User: The target is an ArsR family transcriptional regulator from a Candidatus Woesearchaeota archaeon, possibly just one domain of it.

Target sequence: MMEKEVVSKAKGGLANMMGKSVFLKTFGDSPINRVLDFLTVFDSFDYSIADIAENSNVGYSTLKILIKDLVKREIVVQTRISGKNKMYKLNRDNPLVESFVQFYWNITNKEGRKLVKPMTA

Starting minibinder, 87 residues: MSKEEIIKKVQERLKEDGVDPDEVEKEDIELVYDAVAEALEEKGLKIDEDHKGKEIAPAFKKAVKKAYEKGPEFAQILNVIVKVLLQ

Computed backbone of the complex, before any changes:
């Protein structure tokens, strides 16, 4: 328990910034939402399960189950194999995913400006 | 592409994505552009060169941190800059 928490904090970087996401604040800081949050921001690249787990702060075993389900639902696509690792990204060819991404950024822009610059003076 | 061309394409893409032009200032785009350019230069890459087929993903992790420091809406600007660079 404590060792896992220390490792998570020591990672720093993107995982520590998840608390600033409008999507996570609005819909909950759950494992699936952390994964969607990360994959949406970085939808131009593909990632191994280990990379996604690290950057979304989701346990590897939990992530394997989530990614398998997301691939079956055509929300995520396996793009290639890099070495021994299967690589994954958002399935931007799926119109439902496109609608989600538009929603993600819509709420981020509307609520994000309130959180950062409510006082313009 | 020059800095001005990249910024213009980013503005066009944001508008196509439904972002109100009044909600994103050119200066906001320039801030994120500069963060990306700095991160790329640390890897020996120039932001205005052809990045298609290059491994530039690690450079953007640092730029994402800078974007979130300004606010979560700046992460969208970063996301769009990446798409413009990889087109």
């Amino acid at each position: 328990m404590m060792e896992k928490e220390v490792v998570s904090k020591a990672k720093g970087g993107l995982a520590n910034m998840m608390g600033k996401s409008v999507f996570l604040k609005t819909f909950g800081d759950s494992p699936i939402n952390r994964v969607l949050d990360f994959l949406t921001v970085f939808d131009s690249f593909d990632y191994s399960i280990a990379d996604i787990a690290e950057n979304s702060n989701v346990g590897y075993s939990t992530l394997k189950i989530l990614i398998k389900d997301l691939v079956k639902r055509e929300i995520v696509v396996q793009t290639r194999i890099s070495g021994k690792n299967k690589m994954y990204k958002l399935n931007r060819d799926n119109p439902l995913v496109e609608s989600f991404v538009q929603f993600y950024w819509n709420i981020t822009n509307k609520e994000g400006r309130k959180l950062v610059k409510p006082m313009t003076a | 592409m020059s800095k001005e061309e990249i910024i213009k394409k980013v503005q066009e893409r944001l508008k196509e994505d439904g972002v109100d032009p009044d909600e994103v200032e050119k200066e906001d785009i320039e801030l994120v552009y500069d963060a990306v350019a700095e991160a790329l230069e640390e890897k020996g890459l120039k932001i205005d060169e052809d990045h298609k087929g290059k491994e530039i993903a690690p450079a953007f992790k640092k730029a994402v941190k800078k974007a979130y420091e300004k606010g979560p809406e700046f992460a969208q600007i970063l996301n769009v800059i990446v798409k413009v660079l990889l087109q």

Where do they meet?

Model: Mainly along binder helices 3 and 4. The binder's Ile56, Ala57, Phe60, Val82 and Leu86 gather around target Phe45, while its Ala75, Gln76 and Asn79 lie against target Trp105. Binder Asn79 and Lys83 also make polar contacts with target Asp43. All the structures and binding effects discussed here are computed, not measured.

User: The first trial makes Lys61→Leu and Asn79→Met in the binder. What happens?

Model: It ranks lower than the start, which remains the parent sequence, meaning the best design so far. Lys61, on helix 3, only grazes target Glu54 and Asn55. Asn79, on helix 4, hydrogen-bonds to target Asp43 and the backbone of Thr40 and Val41. Methionine lacks the amide for those bonds, a plausible cost, though the variant has no reliable pose to inspect.

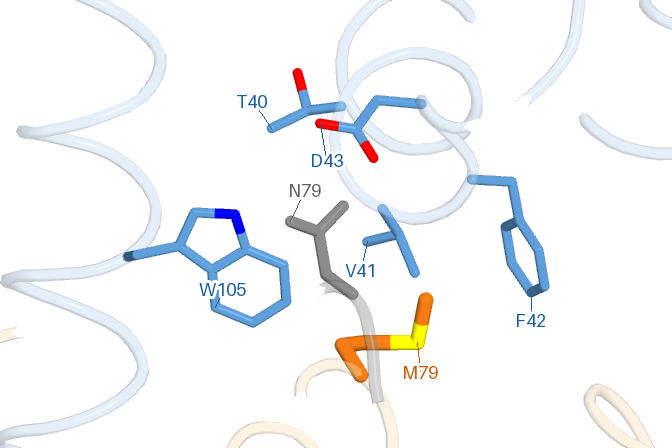
Asn79→Met near target Thr40, Val41, Asp43 and Trp105, with the old side chain gray, the new one orange and target residues blue. Each close-up shows one of several predicted models, with close polar atoms joined by dashes; only those that persist from model to model count as bonds in the text.

User: What about Phe60→Leu with Asn79→Ala?

Model: This pair underperforms in silico. Leucine replaces a helix 3 ring that rests on target Phe45, and alanine removes the hydrogen-bonding group at position 79. The model cannot place the variant with confidence, but losing Asn79 is a suspect shared with the previous trial.

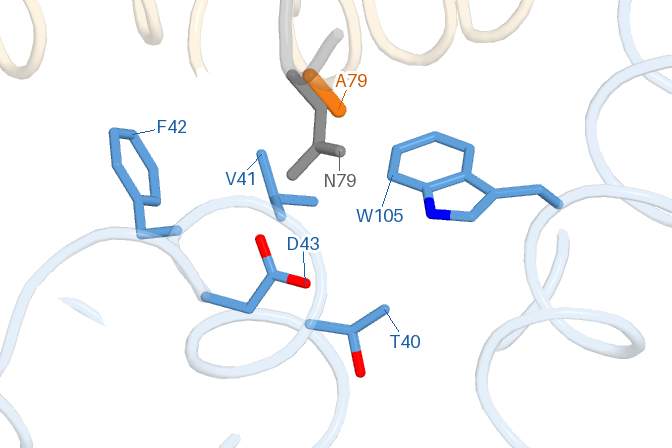
Asn79→Ala laid onto the parent's pose, beside target Thr40, Val41, Asp43 and Trp105.

User: And Glu23→Thr, Glu73→Arg and Val82→Asn?

Model: The design is far less likely to bind, by the model. Glu23, in a loop, and Glu73, on helix 4, both touch target Arg113, so the mutations remove two negative charges near it and add a positive one. Asn82 puts a polar group where valine meets target Phe45. Any of these could hurt, and no dependable pose emerges.

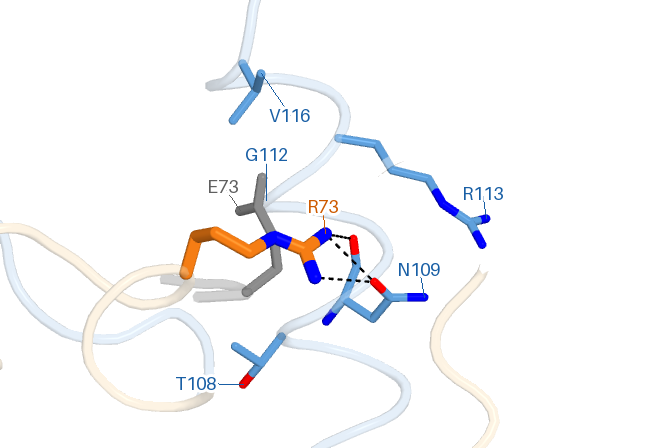
Glu73→Arg with target Asn109, Gly112 and Arg113.

User: How do Lys61→Glu, Asn79→Leu and Leu86→Pro fare?

Model: They rank far lower. The binder's placement is uncertain, but leucine cannot reproduce Asn79's side-chain hydrogen bonds, and proline may distort the end of helix 4, where Leu86 meets target Phe45. The charge reversal at position 61 cannot be judged separately.

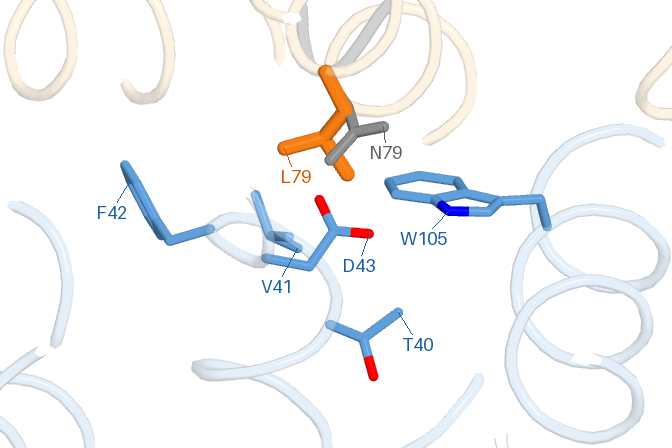
Asn79→Leu laid onto the parent's pose, near target Thr40, Val41, Asp43 and Trp105.

User: What comes of Pro72→Ile, Glu73→Asn and Lys83→His, all on helix 4?

Model: The variant ranks lower. In the parent sequence, Pro72 rests on target Val22, Glu73 lies against target Gly112 and Arg113, and Lys83 forms a salt bridge with target Asp43. A shorter, mostly neutral histidine would probably give up that bridge, although there is no trustworthy pose to confirm it.

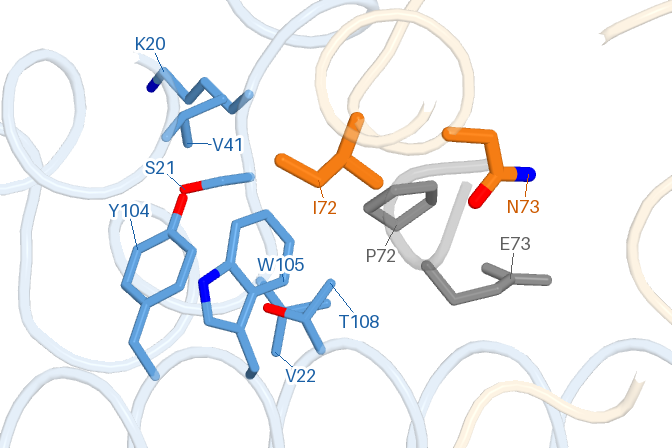
Pro72→Ile and Glu73→Asn with target Val22, Tyr104, Trp105 and Thr108.

User: What about Gln76→His and Leu86→Phe?

Model: This design outperforms the parent sequence by a wide margin in silico, and both mutations carry forward. His76 keeps glutamine's contact with target Trp105 and its hydrogen bond to target Asn109, while Phe86 still meets target Phe45. Each now sets a ring against an aromatic residue, which may improve packing.

The pose also shifts. Binder Lys61 reaches target Phe45 and Asp46, forming a salt bridge and a backbone hydrogen bond with the latter. Binder Ala57, Pro72 and Glu73 leave target Phe45, Val22 and Gly112, respectively. Neither mutation can take the credit alone.

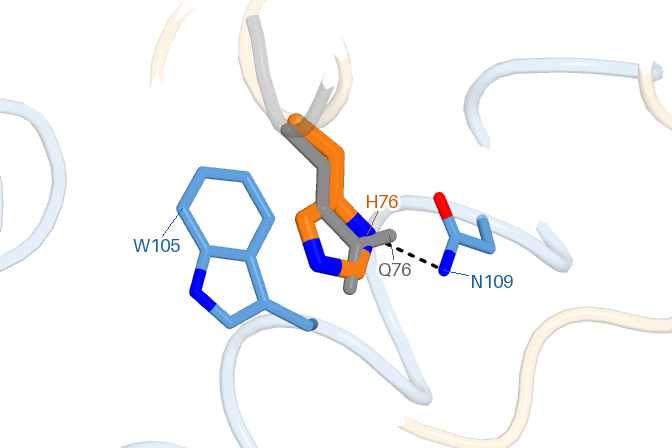
Gln76→His beside target Trp105 and Asn109.

User: On that parent sequence, what do Glu23→Pro and His76→Val do?

Model: They make binding far less likely, by the model. Proline cannot keep the salt bridge that Glu23 now makes with target Arg113, and valine's side chain cannot hydrogen-bond to target Asn109. These losses are inferred from chemistry, since the predicted complex is unreliable.

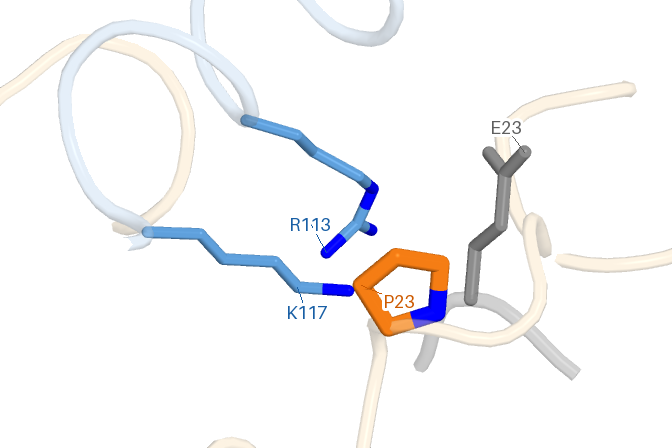
Glu23→Pro laid onto the parent's pose, near target Arg113 and Lys117.

User: And Val19→Ile with Val82→Glu?

Model: That combination ranks far lower. In a binder loop, Ile19 makes fuller contact with target Asn109 than valine does. Glu82 lies against target Ser44 and Phe45, but brings its negative charge close to target Asp43. The binder adopts a different pose, and that repulsion is a plausible reason.

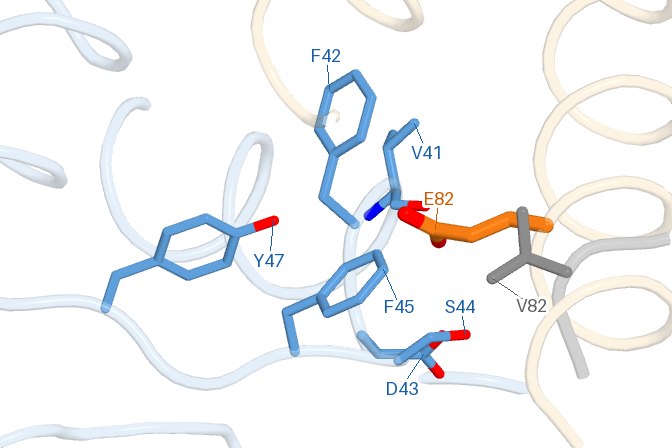
Val82→Glu among target Phe42, Asp43, Ser44 and Phe45.

User: How about Tyr68→Leu and Lys83→Arg?

Model: They underperform badly in silico. Tyr68, on helix 3, sits against target Val41 and Phe42, whereas leucine only brushes target Met18. Arg83 keeps the positive charge but loses the salt bridge to target Asp43, suggesting that geometry matters too. As the pose shifts, binder Pro72 and Glu73 gain contacts, but Lys61 lets go of target Phe45 and Asp46.

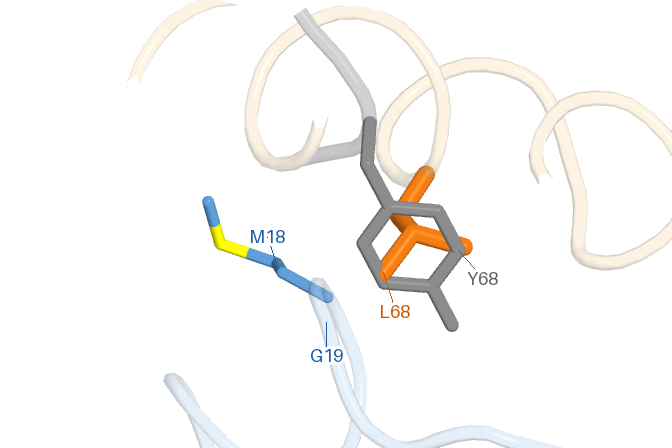
Tyr68→Leu near target Met18 and Gly19, with the old binder laid onto the new pose.

User: What happens with Val19→Phe and Lys83→Phe?

Model: The result ranks far below the parent sequence. Phe19 settles against target Asn109, but uncharged Phe83 cannot pair with target Asp43 and hardly reaches Ser44. The shifted binder also loses Lys61's salt bridge and some helix 3 packing on target Phe42 and Phe45. Extra contact at position 19 apparently does not compensate.

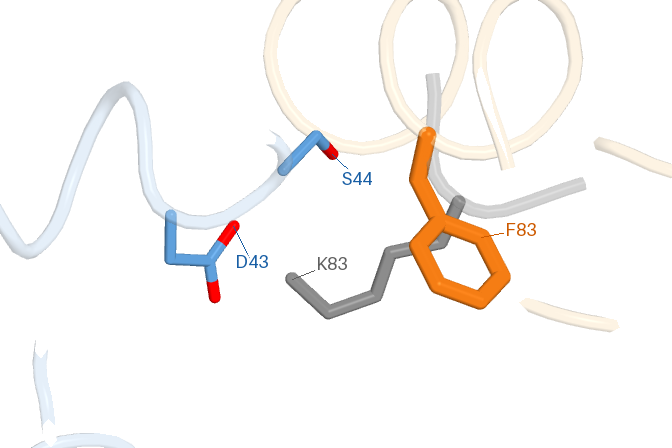
Lys83→Phe beside target Asp43 and Ser44.

User: What of Glu23→Pro with Ala75→Gln?

Model: By the model, it is much less likely to bind. Gln75, on helix 4, keeps the contact with target Trp105, adds Val41 and hydrogen-bonds to Tyr104. The pose shifts, giving binder Tyr68 and Pro72 new contacts too. However, Pro23 loses target Arg113, and Lys61 loses target Phe45 and Asp46. Both Pro23 variants fall far behind, which casts suspicion on proline without clearing Gln75.

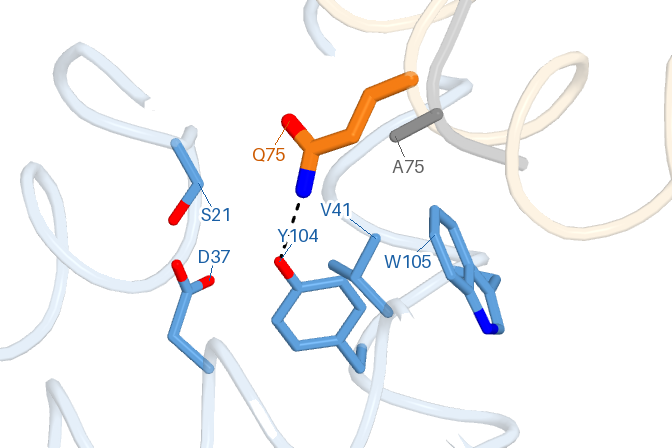
Ala75→Gln with target Val41, Tyr104 and Trp105.

User: And Val82→His with Lys83→Met?

Model: This trial ranks far lower. The binder sits differently, with His82 against target Phe42 and Ser44 instead of Phase45, and neutral Met83 only skimming target Asp43 and Ser44. Giving up a hydrophobic contact and the neighboring salt bridge together probably accounts for the drop.

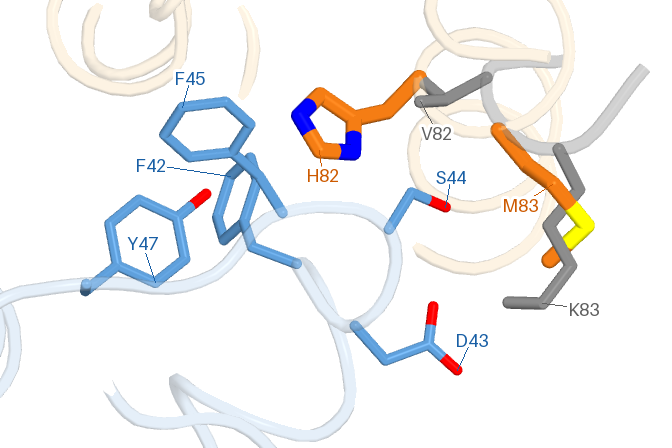
Val82→His and Lys83→Met near target Phe42, Asp43, Ser44 and Phe45.

User: What do His51→Asn, Ala57→Leu and Val64→Ala give?

Model: A higher-ranking design, which becomes the parent sequence. Loop position 51 has no consistent target contact before or after. On helix 3, Leu57 reaches target Phe42 and Tyr47, where alanine makes no lasting contact, while the smaller Ala64 trades target Phe42 and Phe45 for Met17.

In the shifted pose, binder Lys61 leaves target Phe45 and Asp46 to hydrogen-bond with Asn55, and binder Tyr68 meets target Met17 and Lys20. Moving bulk along the helix may improve the fit, though no mutation is isolated. The salt bridge to target Asp46 appears dispensable.

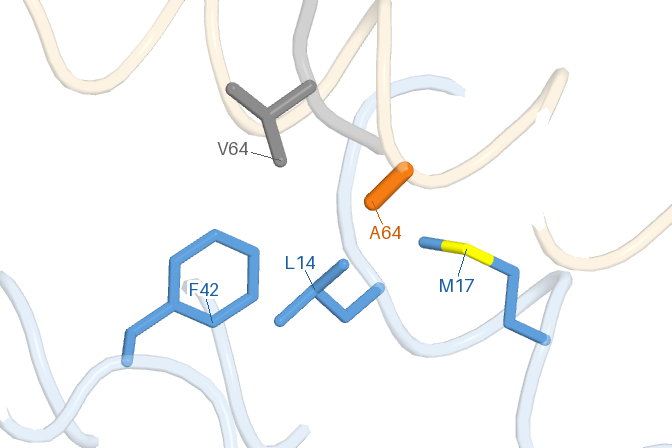
Val64→Ala near target Leu14, Met17 and Phe42, with the old binder laid onto the new pose.

User: How does Phe60→Leu do alongside Ala75→Leu?

Model: The pair outperforms the parent sequence in silico, and both are kept. Leu60 preserves the contacts with target Phe42 and Phe45. Leu75 spans target Val41 and Trp105, as glutamine does there, but its nonpolar side chain may suit them better. With a shift in pose, binder Leu57, Lys61 and Pro72 gain target Phe38, Phe42 and Glu111, respectively. The result also suggests that Asn79→Ala is the liability in the earlier Leu60 trial, although the backgrounds differ.

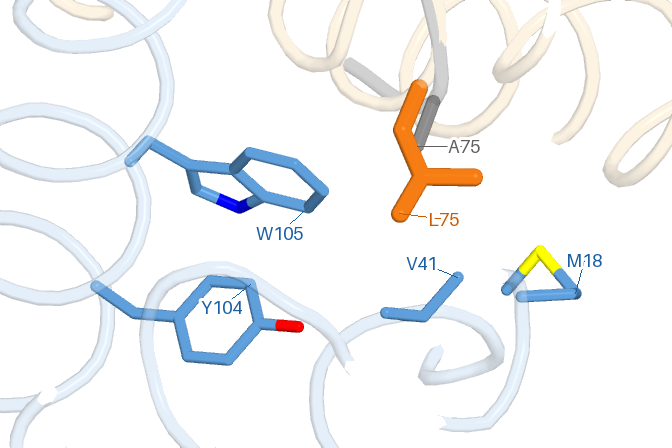
Ala75→Leu among target Met18, Val41, Tyr104 and Trp105.

User: What if Ala64→Val and His76→Gln restore those starting residues?

Model: The design ranks lower. Gln76 has the same target partners as histidine, Trp105 and Asn109, so contacts reveal no loss there. Val64 presses on target Met18 and Phe42, where alanine only grazes Phe42, and the pose moves. Binder Leu60 loses target Phe45, and Lys61 exchanges target Phe42 and Asn55 for Leu14. The added bulk may displace helix 3, but either mutation could contribute.

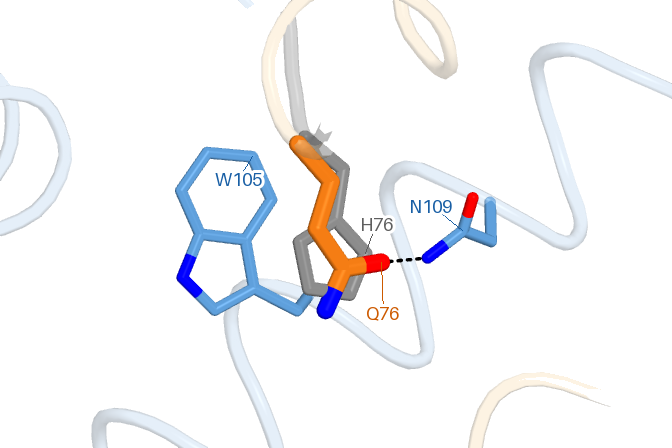
His76→Gln beside target Trp105 and Asn109.

User: And Lys65→Phe with Val82→Phe?

Model: Binding becomes far less likely, by the model. Lys65, on helix 3, has no stable target partner, and phenylalanine there scarcely reaches target Met17. Phe82 loses target Phe45 and only brushes Ser44, while the shift separates binder Pro72 from target Glu111. The ring may be too large for valine's place.

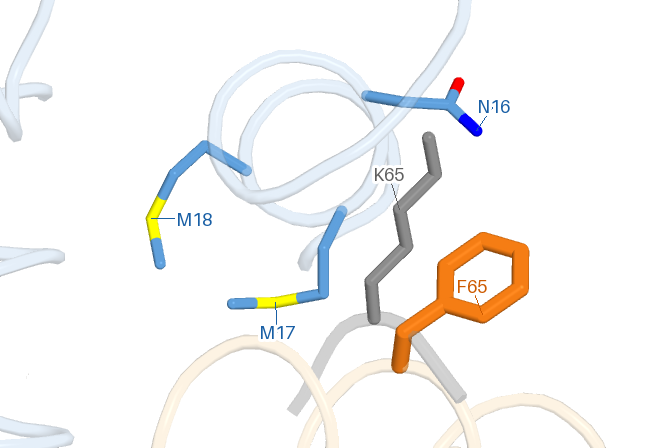
Lys65→Phe near target Asn16, Met17 and Met18.

User: Which design is best overall?

Model: The one carrying His51→Asn, Ala57→Leu, Phe60→Leu, Val64→Ala, Ala75→Leu, Gln76→His and Leu86→Phe. It ranks far above the start, and its interface is predicted with confidence.

Final sequence: MSKEEIIKKVQERLKEDGVDPDEVEKEDIELVYDAVAEALEEKGLKIDEDNKGKEILPALKKAAKKAYEKGPEFLHILNVIVKVLFQ

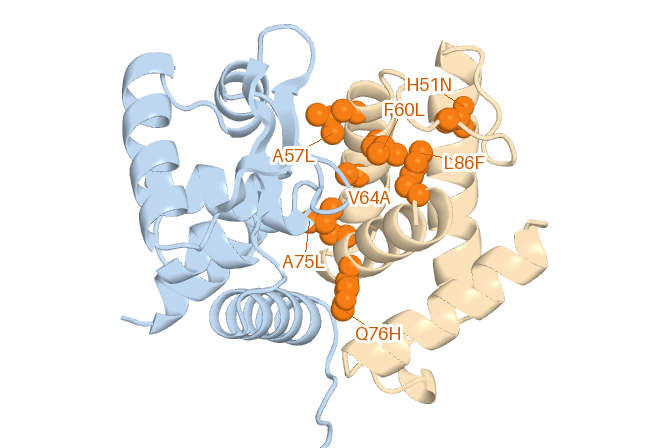
The whole final complex, with the target pale blue, the binder pale orange and side chains that differ from the start as orange spheres.

User: So what does this target want from a binder?

Model: The predictions favor hydrophobic cover for two patches. Binder Ile56, Leu57, Leu60, Val82 and Phe86 cover the one formed by target Phe38, Phe42 and Phe45, with a small alanine nearby at binder position 64. Binder Leu75 covers target Val41 and Trp105, while His76 adds a ring against Trp105 and a hydrogen bond to target Asn109.

They also favor specific polar partners: binder Asn79 for target Asp43 and the backbone of Thr40 and Val41, binder Lys83 for target Asp43, and binder Glu23 for target Arg113.

The changes to avoid in the binder are nonpolar replacements at 79, polar or bulky residues at 82, proline at 23 or 86, and replacing Lys83, even with arginine. Every trial combines mutations, so each of these preferences is an inference.